The target was a flavodoxin family protein from Megasphaera: MNAIVVYSSQTGRTKQIAQAVVSGLPEGTPCVSVDEMPKDLSGYDCVFVGFWSDKDQADPKGQEALRQIKNDNVAVFCNPS

The starting antibody Fv, numbered sequentially along each chain, was: VH: QVQLVQSGAEVKKPGESVKVSCKASGYSLIHAFVHWVRQAPGQGLEWMGWIHIAVNLIQYNEKFKGRVTITADKSTSTAYMELSSLRSEDTAVYYCARDTIEDIYWGQGTTVTVSS VL: DIQMTQSPSSLSASVGDRVTITCKASQNIGSYLAWYQQKPGKAPKLLISSASNLGSGVPSRFSGSGSGTDFTLTISSLQPEDFATYFCQQFYSAPNTFGQGTKVEIK

In silico complex, binder last:
């Protein structure tokens, strides 16, 4: 399985959750911010997207990442405020 | 060609509910944000919420939270919007819109008329 | 909620004119803004995404500019088929509010 973890983080909390997610994945799994996300994700079997929310509103960079992802296996994780 | 096909027009009485469907022809809705937007006669556009079907992530306009339910059927690539406790001011055309990085395409609209 | 205020509410112009429509957000929305055209009895059509990105199949006479709070849609040479109402919409924070619209009439 070839996975990538992509996160949108304001305070660092979502990044910490992303690092915990990647620790349960194969060694060498990339963990990058939305700003560092590759344009071509077709080589990955699974994409994990983390974002923060404020009053149940997913952050705009997290939405931007989801808009770009067409992989069959996509999962999300969230840092509620 | 991308076409979003919505269910047909509805005439309702106050207190009833309406459920509108939205399905893409030639494209899947699975990896898109599907928005619901309404437009009352002679008025502007009002955003109601979105769903991302692949991850079942939903965001509502708080104005409608409690009366609107947005759902999807992943196996048929179909999105739904249900509005309950209808009032005359809910008379509008209801649109779905498929939002991806490439473009945004709108359905033809579903007219919902609420009258006593 | 973020308010989106369009100017003008309506305008009348001749074929070939340069037309400018503005949209002002009540707070900084970065570049999370789209422009739509809507003709009577029809669904809206995307013109510009992310403040400046021309939508698929949209004529090059349409352009968008701005960031933060002040945004502009420009039609460089108005054509008869450009008779429509134009809306901006922000995608920064829910609810994803629209401007009130600008009606463009051809003389």
């Amino acid at each position: 399985m070839n996975a990538i973890v992509v996160y949108s983080s304001q305070t660092g909390r979502t990044k910490q959750i992303a690092q915990a997610v990647v620790s349960g994945l194969p060694e060498g799994t990339p963990c990058v911010s939305v700003d560092e996300m590759p344009k071509d994700l077709s080589g990955y079997d699974c994409v994990f997207v983390g974002f923060w929310s404020d009053k149940d509103q997913a952050d705009p960079k997290g939405q931007e990442a989801l808009r770009q992802i067409k992989n069959d296996n996509v999962a999300v994780f969230c840092n509620p405020s | 060609q991308v076409q979003l096909v919505q269910s047909g027009a509805e005439v309702k009485k106050p207190g009833e509910s309406v459920k509108v469907s939205c399905k893409a022809s030639g494209y899947s809705l699975i990896h898109a944000f599907v928005h619901w937007v309404r437009q009352a006669p002679g008025q502007g556009l009002e955003w109601m919420g979105w769903i991302h079907i692949a991850v079942n992530l939903i965001q509502y306009n708080e104005k409608f939270k409690g009366r609107v339910t947005i759902t999807a059927d992943k196996s048929t690539s179909t999105a739904y919007m249900e509005l309950s406790s209808l009032r005359s001011e809910d008379t509008a055309v209801y649109y779905c819109a498929r939002d991806t990085i490439e473009d945004i395409y709108w359905g033809q609209g579903t007219t919902v008329t609420v009258s006593s | 909620d973020i308010q989106m205020t369009q100017s003008p509410s309506s305008l009348s112009a001749s074929v070939g004119d340069r037309v400018t429509i503005t949209c002002k957000a009540s707070q900084n929305i970065g570049s999370y803004l789209a422009w739509y055209q809507q003709k009577p009895g029809k669904a809206p059509k995307l013109l510009i995404s992310s403040a400046s990105n021309l939508g698929s199949g949209v004529p090059s006479r349409f352009s968008g500019s701005g960031s933060g709070t002040d945004f502009t849609l420009t039609i460089s040479s108005l054509q008869p088929e450009d008779f429509a109402t134009y809306f901006c919409q922000q995608f920064y924070s829910a609810p994803n509010t629209f401007g009130q619209g600008t009606k463009v009439e051809i003389k």

All structures and outcomes here were computed rather than measured, and remain unverified predictions.

## Design 1: VH 33

Basically, tyrosine in place of VH Phe33 pushed predicted binding sharply downward. This CDR-H1 ring had rested against Gln63, Leu66 and Arg67 on a target helix. The added hydroxyl may have been costly to bury there, but the complex could no longer be modelled reliably.

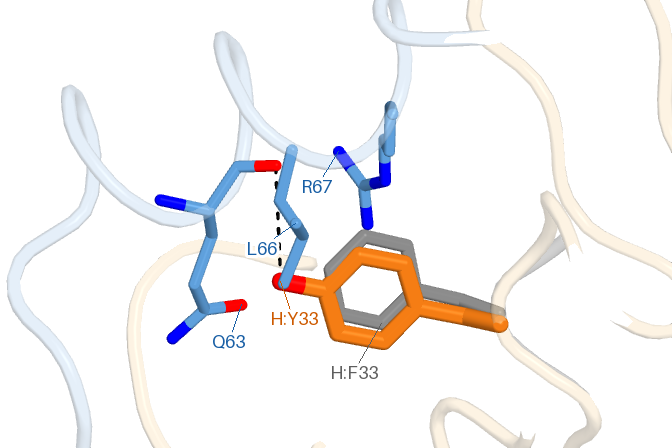
Tyrosine (orange) in place of VH Phe33 (gray), with target Gln63, Leu66 and Arg67 (blue). Each close-up shows one of several predicted models, with close polar atoms joined by dashes; the discussion ignores those that don't recur across predictions.

## Design 2: VH 57 and VL 92

Phenylalanine in place of both VH Leu57 and VL Tyr92: probable severe impairment. Leu57, in CDR-H2, had met the target's strand residue Phe51, while Tyr92, in CDR-L3, lay against target Pro60. No dependable pose emerged, and the bulkier ring could not be blamed separately from the missing hydroxyl.

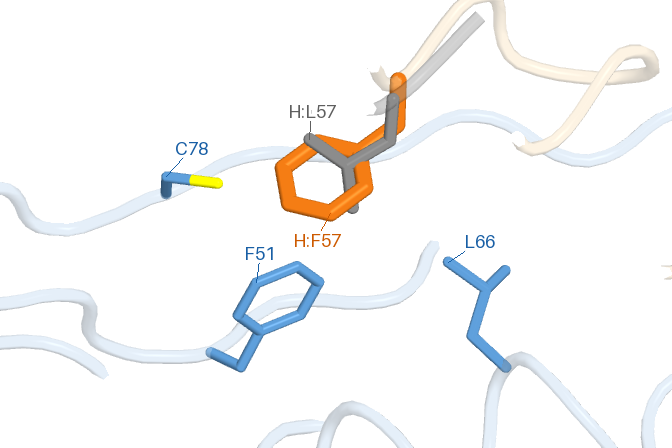
Phenylalanine in place of VH Leu57, with target Phe51, Leu66 and Cys78.

## Design 3: VL 32

With serine in place of VL Tyr32, predicted affinity fell steeply. The CDR-L1 tyrosine had covered target Pro60 and hydrogen-bonded to Glu64. Serine presumably lacked the reach for either job, though its placement was uncertain.

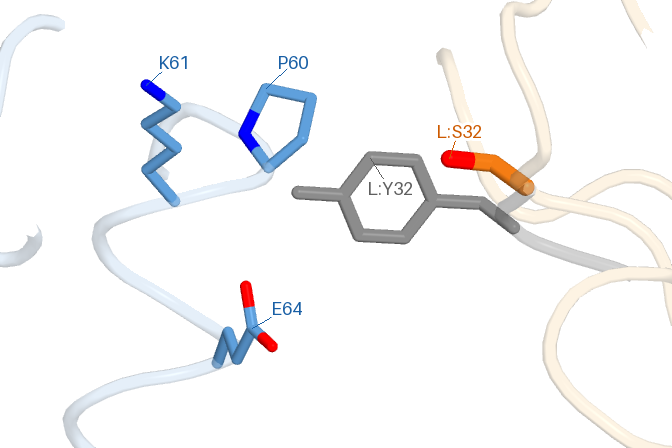
Serine in place of VL Tyr32, with target Pro60, Lys61 and Glu64.

## Design 4: VH 33 and VL 92

Methionine in place of VH Phe33, with arginine in place of VL Tyr92, drove expected binding far downward. Both substitutions took rings off the target helix, one from beside Leu66 and the other from Pro60. Without a trustworthy pose, either or both could have been responsible.

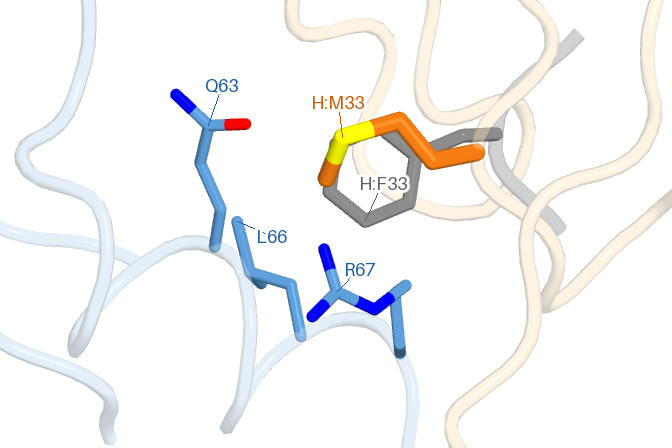
Methionine in place of VH Phe33, with target Gln63, Leu66 and Arg67.

## Design 5: VH 54

Leucine in place of VH Ala54: probable improvement. The CDR-H2 alanine had made no lasting contact, whereas leucine reached target Asp72 and Val74, and VH His31 gained a hydrogen bond to Asp72. The larger side chain likely filled unused space beside the strand. This became the baseline.

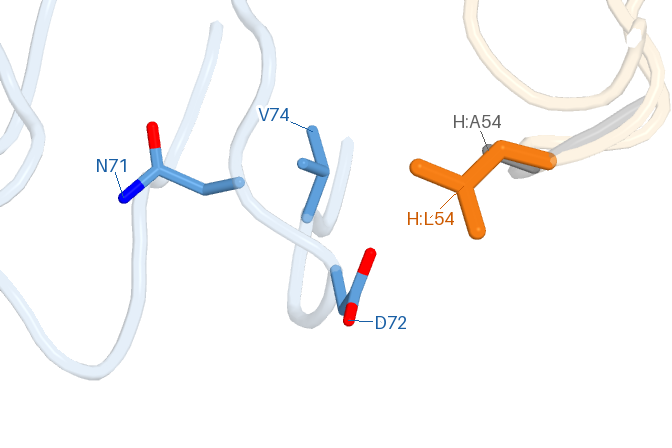
Leucine in place of VH Ala54, with target Asn71, Asp72 and Val74.

## Design 6: VL 91 and 94

With methionine in place of VL Phe91 and serine in place of VL Ala94, modelled affinity rose. Within CDR-L3, methionine grazed target Arg67, where phenylalanine had made no persistent contact. Serine kept alanine's packing and backbone hydrogen bond with target Gln57. These small differences hardly explained the gain, and neither substitution was tested alone. Both entered the baseline.

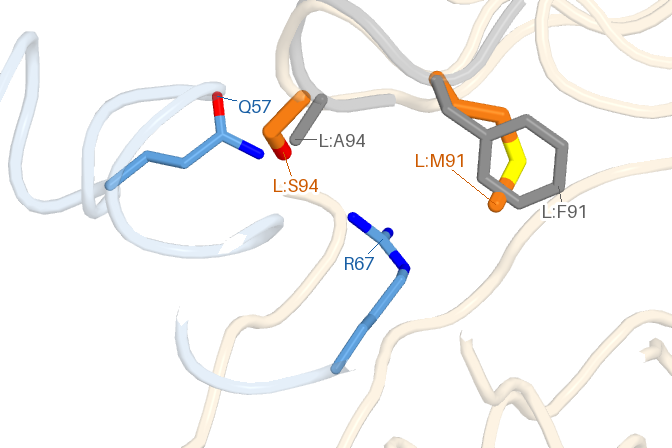
Methionine and serine in place of VL Phe91 and Ala94, with target Gln57 and Arg67.

## Design 7: VH 102

Basically, arginine in place of VH Glu102 sent predicted binding far downward. The CDR-H3 glutamate had formed a salt bridge with Lys70 in a target loop. Arginine found no stable partner, probably repelled by the lysine, and a new hydrogen bond from VL Asn96 to target Gln57 did not compensate.

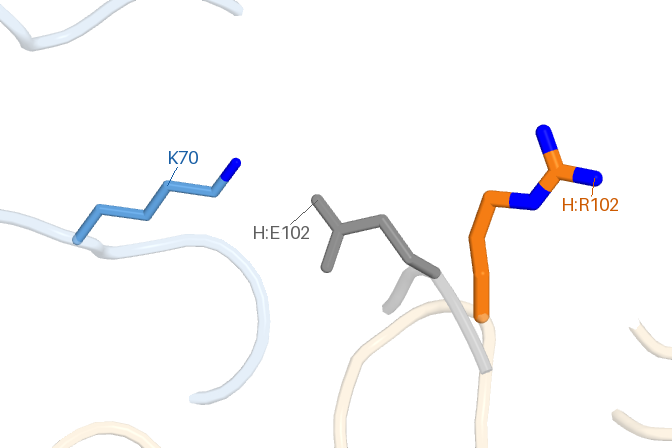
Arginine in place of VH Glu102, with target Lys70.

## Design 8: VH 30

Glycine in place of VH Ile30: probable impairment. Isoleucine had only brushed target Asp72, but that contact vanished along with neighboring VH His31's hydrogen bond to the same residue. Glycine may have loosened CDR-H1.

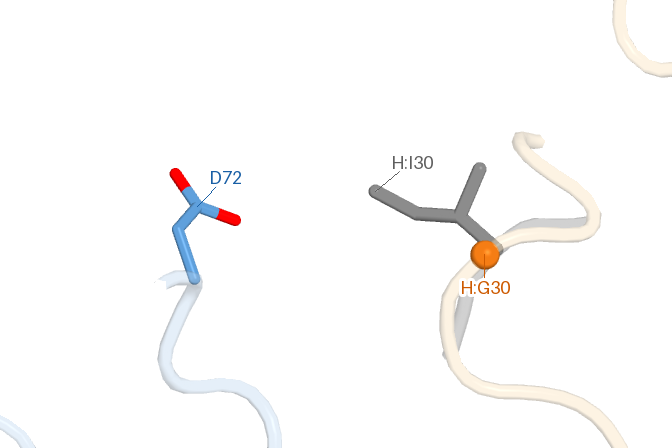
Glycine in place of VH Ile30, with target Asp72.

## Design 9: VH 50 and 55

With phenylalanine in place of VH Trp50 and leucine in place of VH Val55, computed affinity fell sharply. In CDR-H2, the smaller ring kept little of tryptophan's contact with target Gln63. Leucine retained target Val74 and Val76 and added Leu66, but VH Leu57 lost target Phe51. New hydrogen bonds from VH Gln59 and Ile101 to the target backbone did not offset the damage, which could not be assigned to either substitution.

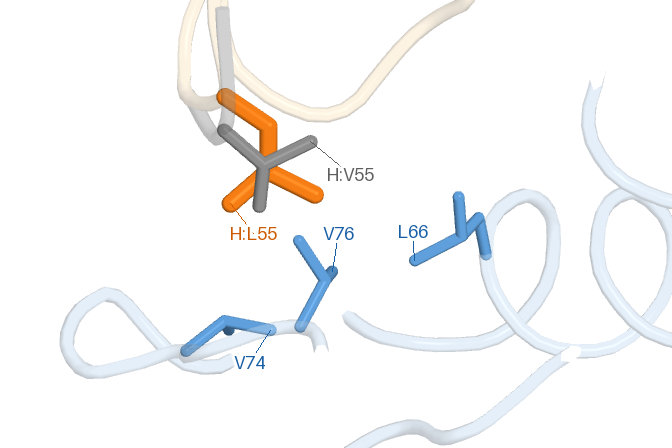
Leucine in place of VH Val55, with target Leu66, Val74 and Val76.

## Design 10: VH 33 and 100

Tyrosine in place of VH Phe33, with isoleucine in place of VH Thr100, pushed expected binding far downward. Tyrosine kept the ring's contacts and hydrogen-bonded to the target's Gln63 backbone, while isoleucine, like threonine, only skimmed Arg67. However, VH Glu102 lost its bridge to target Lys70, and VL Tyr32 its bond to Glu64. Given design 1, the tyrosine was the likelier cause, perhaps accommodated at the expense of contacts elsewhere.

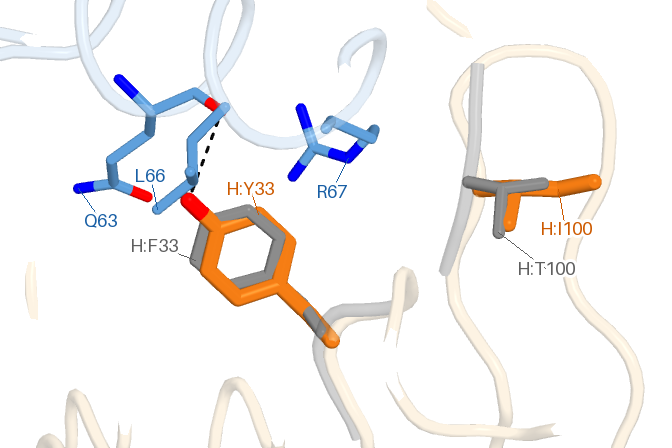
Tyrosine and isoleucine in place of VH Phe33 and Thr100, with target Gln63, Leu66 and Arg67.

## Design 11: VH 101

Glutamate in place of VH Ile101: probable severe impairment. Both lay against target Arg67 and Gln68, so the contacts alone offered no explanation. Glutamate formed no salt bridge, and may have put an unpaired charge where CDR-H3 needed hydrocarbon.

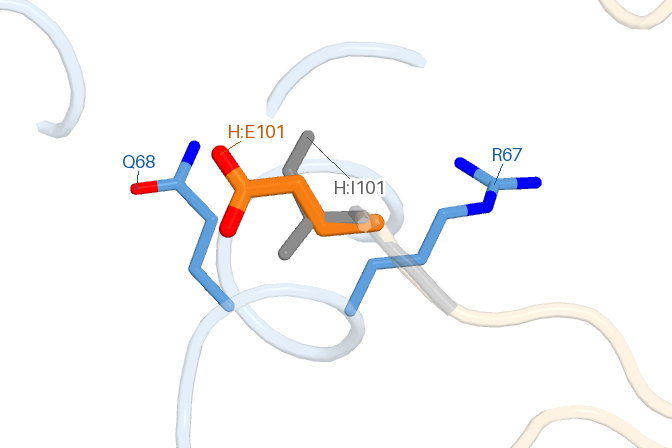
Glutamate in place of VH Ile101, with target Arg67 and Gln68.

## Design 12: VH 99

With glutamine in place of VH Asp99, predicted affinity fell steeply. The neutral amide still touched target Arg67 but could not keep aspartate's salt bridge. VH Ile101 also lost Arg67, and VH Glu102 lost Lys70, suggesting that the charge pair had positioned much of CDR-H3.

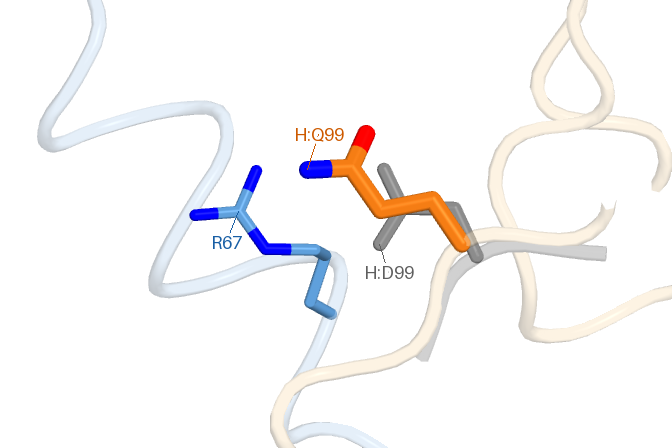
Glutamine in place of VH Asp99, with target Arg67.

## Design 13: VH 99

Basically, glutamate in place of VH Asp99 pushed modelled binding downward. Packing and the salt bridge with target Arg67 both survived, and the penalty was smaller than with glutamine. Charge apparently mattered most, with aspartate's shorter reach fitting better.

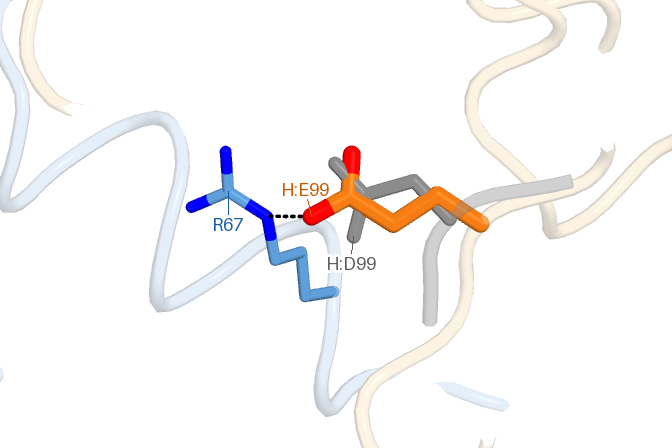
Glutamate in place of VH Asp99, with target Arg67.

## Design 14: VL 93

Threonine in place of VL Ser93: probable wash. Serine's light touch on target Gln57 became a hydrogen bond, which may have been worth little more than a bond to water. The baseline kept serine.

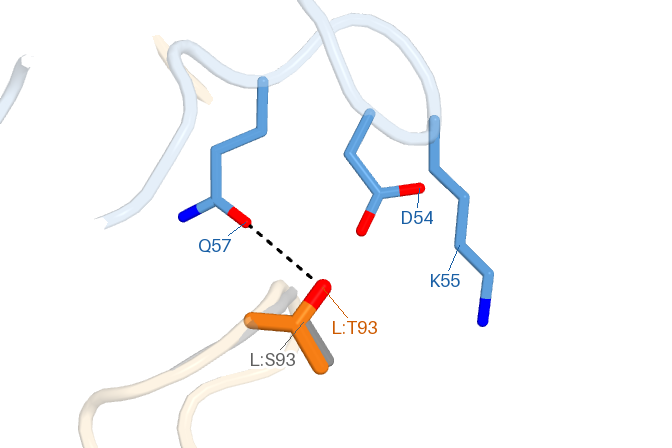
Threonine in place of VL Ser93, with target Asp54, Lys55 and Gln57.

## Design 15: VH 54

With methionine in place of VH Leu54, expected affinity fell. Methionine still reached target Asp72 and Val74, but VH His31 lost its bond to Asp72, even as VH Gln59 and Ile101 gained bonds to the target backbone. Branched leucine seemed to brace this spot better than either short alanine or flexible methionine.

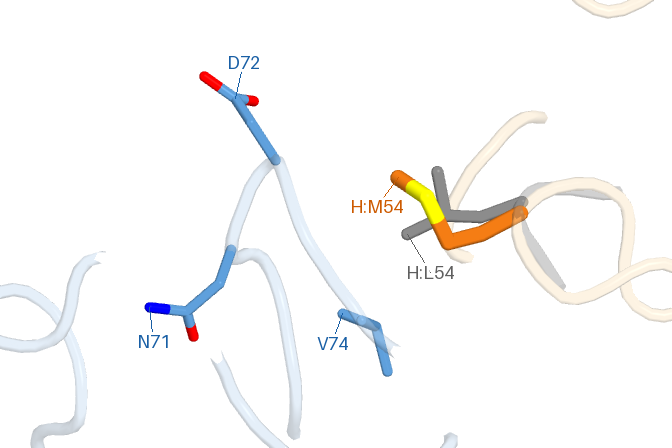
Methionine in place of VH Leu54, with target Asn71, Asp72 and Val74.

## Design 16: VH 55

Glutamate in place of VH Val55 drove predicted binding far downward. It remained against target Val74 and Val76, an unfavorable setting for a carboxylate. As in design 9, VH Leu57 lost target Phe51, so a longer side chain here may have displaced it.

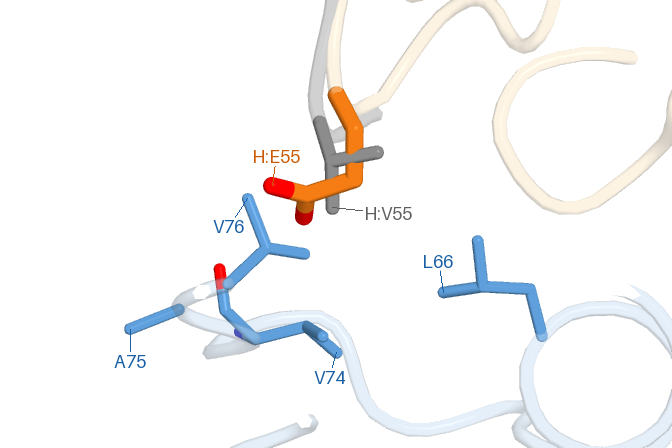
Glutamate in place of VH Val55, with target Leu66, Val74, Ala75 and Val76.

## Design 17: VH 59

Threonine in place of VH Gln59: probable improvement. It kept glutamine's contact with target Gln57 and hydrogen-bonded to the Asp56 backbone, as glutamine had in only some models. VH Trp50 gained packing and a hydrogen bond with Gln57, and VH His52 bonded to the target's Leu66 backbone, although VL Ser94 lost its backbone bond to Gln57. The shorter side chain perhaps let CDR-H2 settle closer, and it was kept.

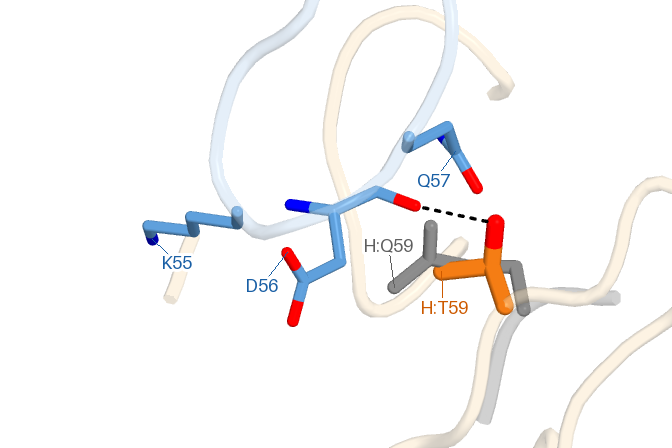
Threonine in place of VH Gln59, with target Lys55, Asp56 and Gln57.

## The resulting Fv

Design 17 was the best overall, carrying VH Leu54 and Thr59 with VL Met91 and Ser94. Its interface was modelled with confidence, and its predicted binding far exceeded that of the starting Fv.

Its sequence was: VH: QVQLVQSGAEVKKPGESVKVSCKASGYSLIHAFVHWVRQAPGQGLEWMGWIHILVNLITYNEKFKGRVTITADKSTSTAYMELSSLRSEDTAVYYCARDTIEDIYWGQGTTVTVSS VL: DIQMTQSPSSLSASVGDRVTITCKASQNIGSYLAWYQQKPGKAPKLLISSASNLGSGVPSRFSGSGSGTDFTLTISSLQPEDFATYFCQQMYSSPNTFGQGTKVEIK

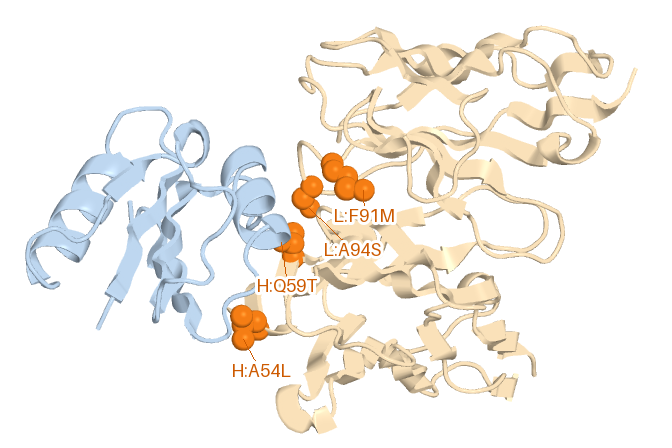
The final complex, with the target pale blue, the binder pale orange and the substituted side chains as orange spheres.

## What the target wanted

Along the target helix, the predictions favored aromatic rings: VH Phe33 against Gln63, Leu66 and Arg67, and VL Tyr32 at Pro60 and Glu64. VH Trp50 and VL Tyr92 also lay there, but were only changed in pairs. In CDR-H3, they favored short, acidic Asp99 for target Arg67 and acidic Glu102 for Lys70, with nonpolar Ile101 between them.

The target's strand residues Val74, Val76 and Phe51 were best served by aliphatic VH Leu54, Val55 and Leu57. Its loops suited polar partners, with VH Thr59 at Asp56 and Gln57, and VH His31, backed by Ile30, at Asp72.

The predictions disfavored a hydroxyl on the VH 33 ring, glycine at VH 30, serine at VL 32, acids at VH 55 or 101, and neutralizing or reversing the CDR-H3 charges. An extra hydrogen bond was rarely worth disturbing the existing packing and salt bridges.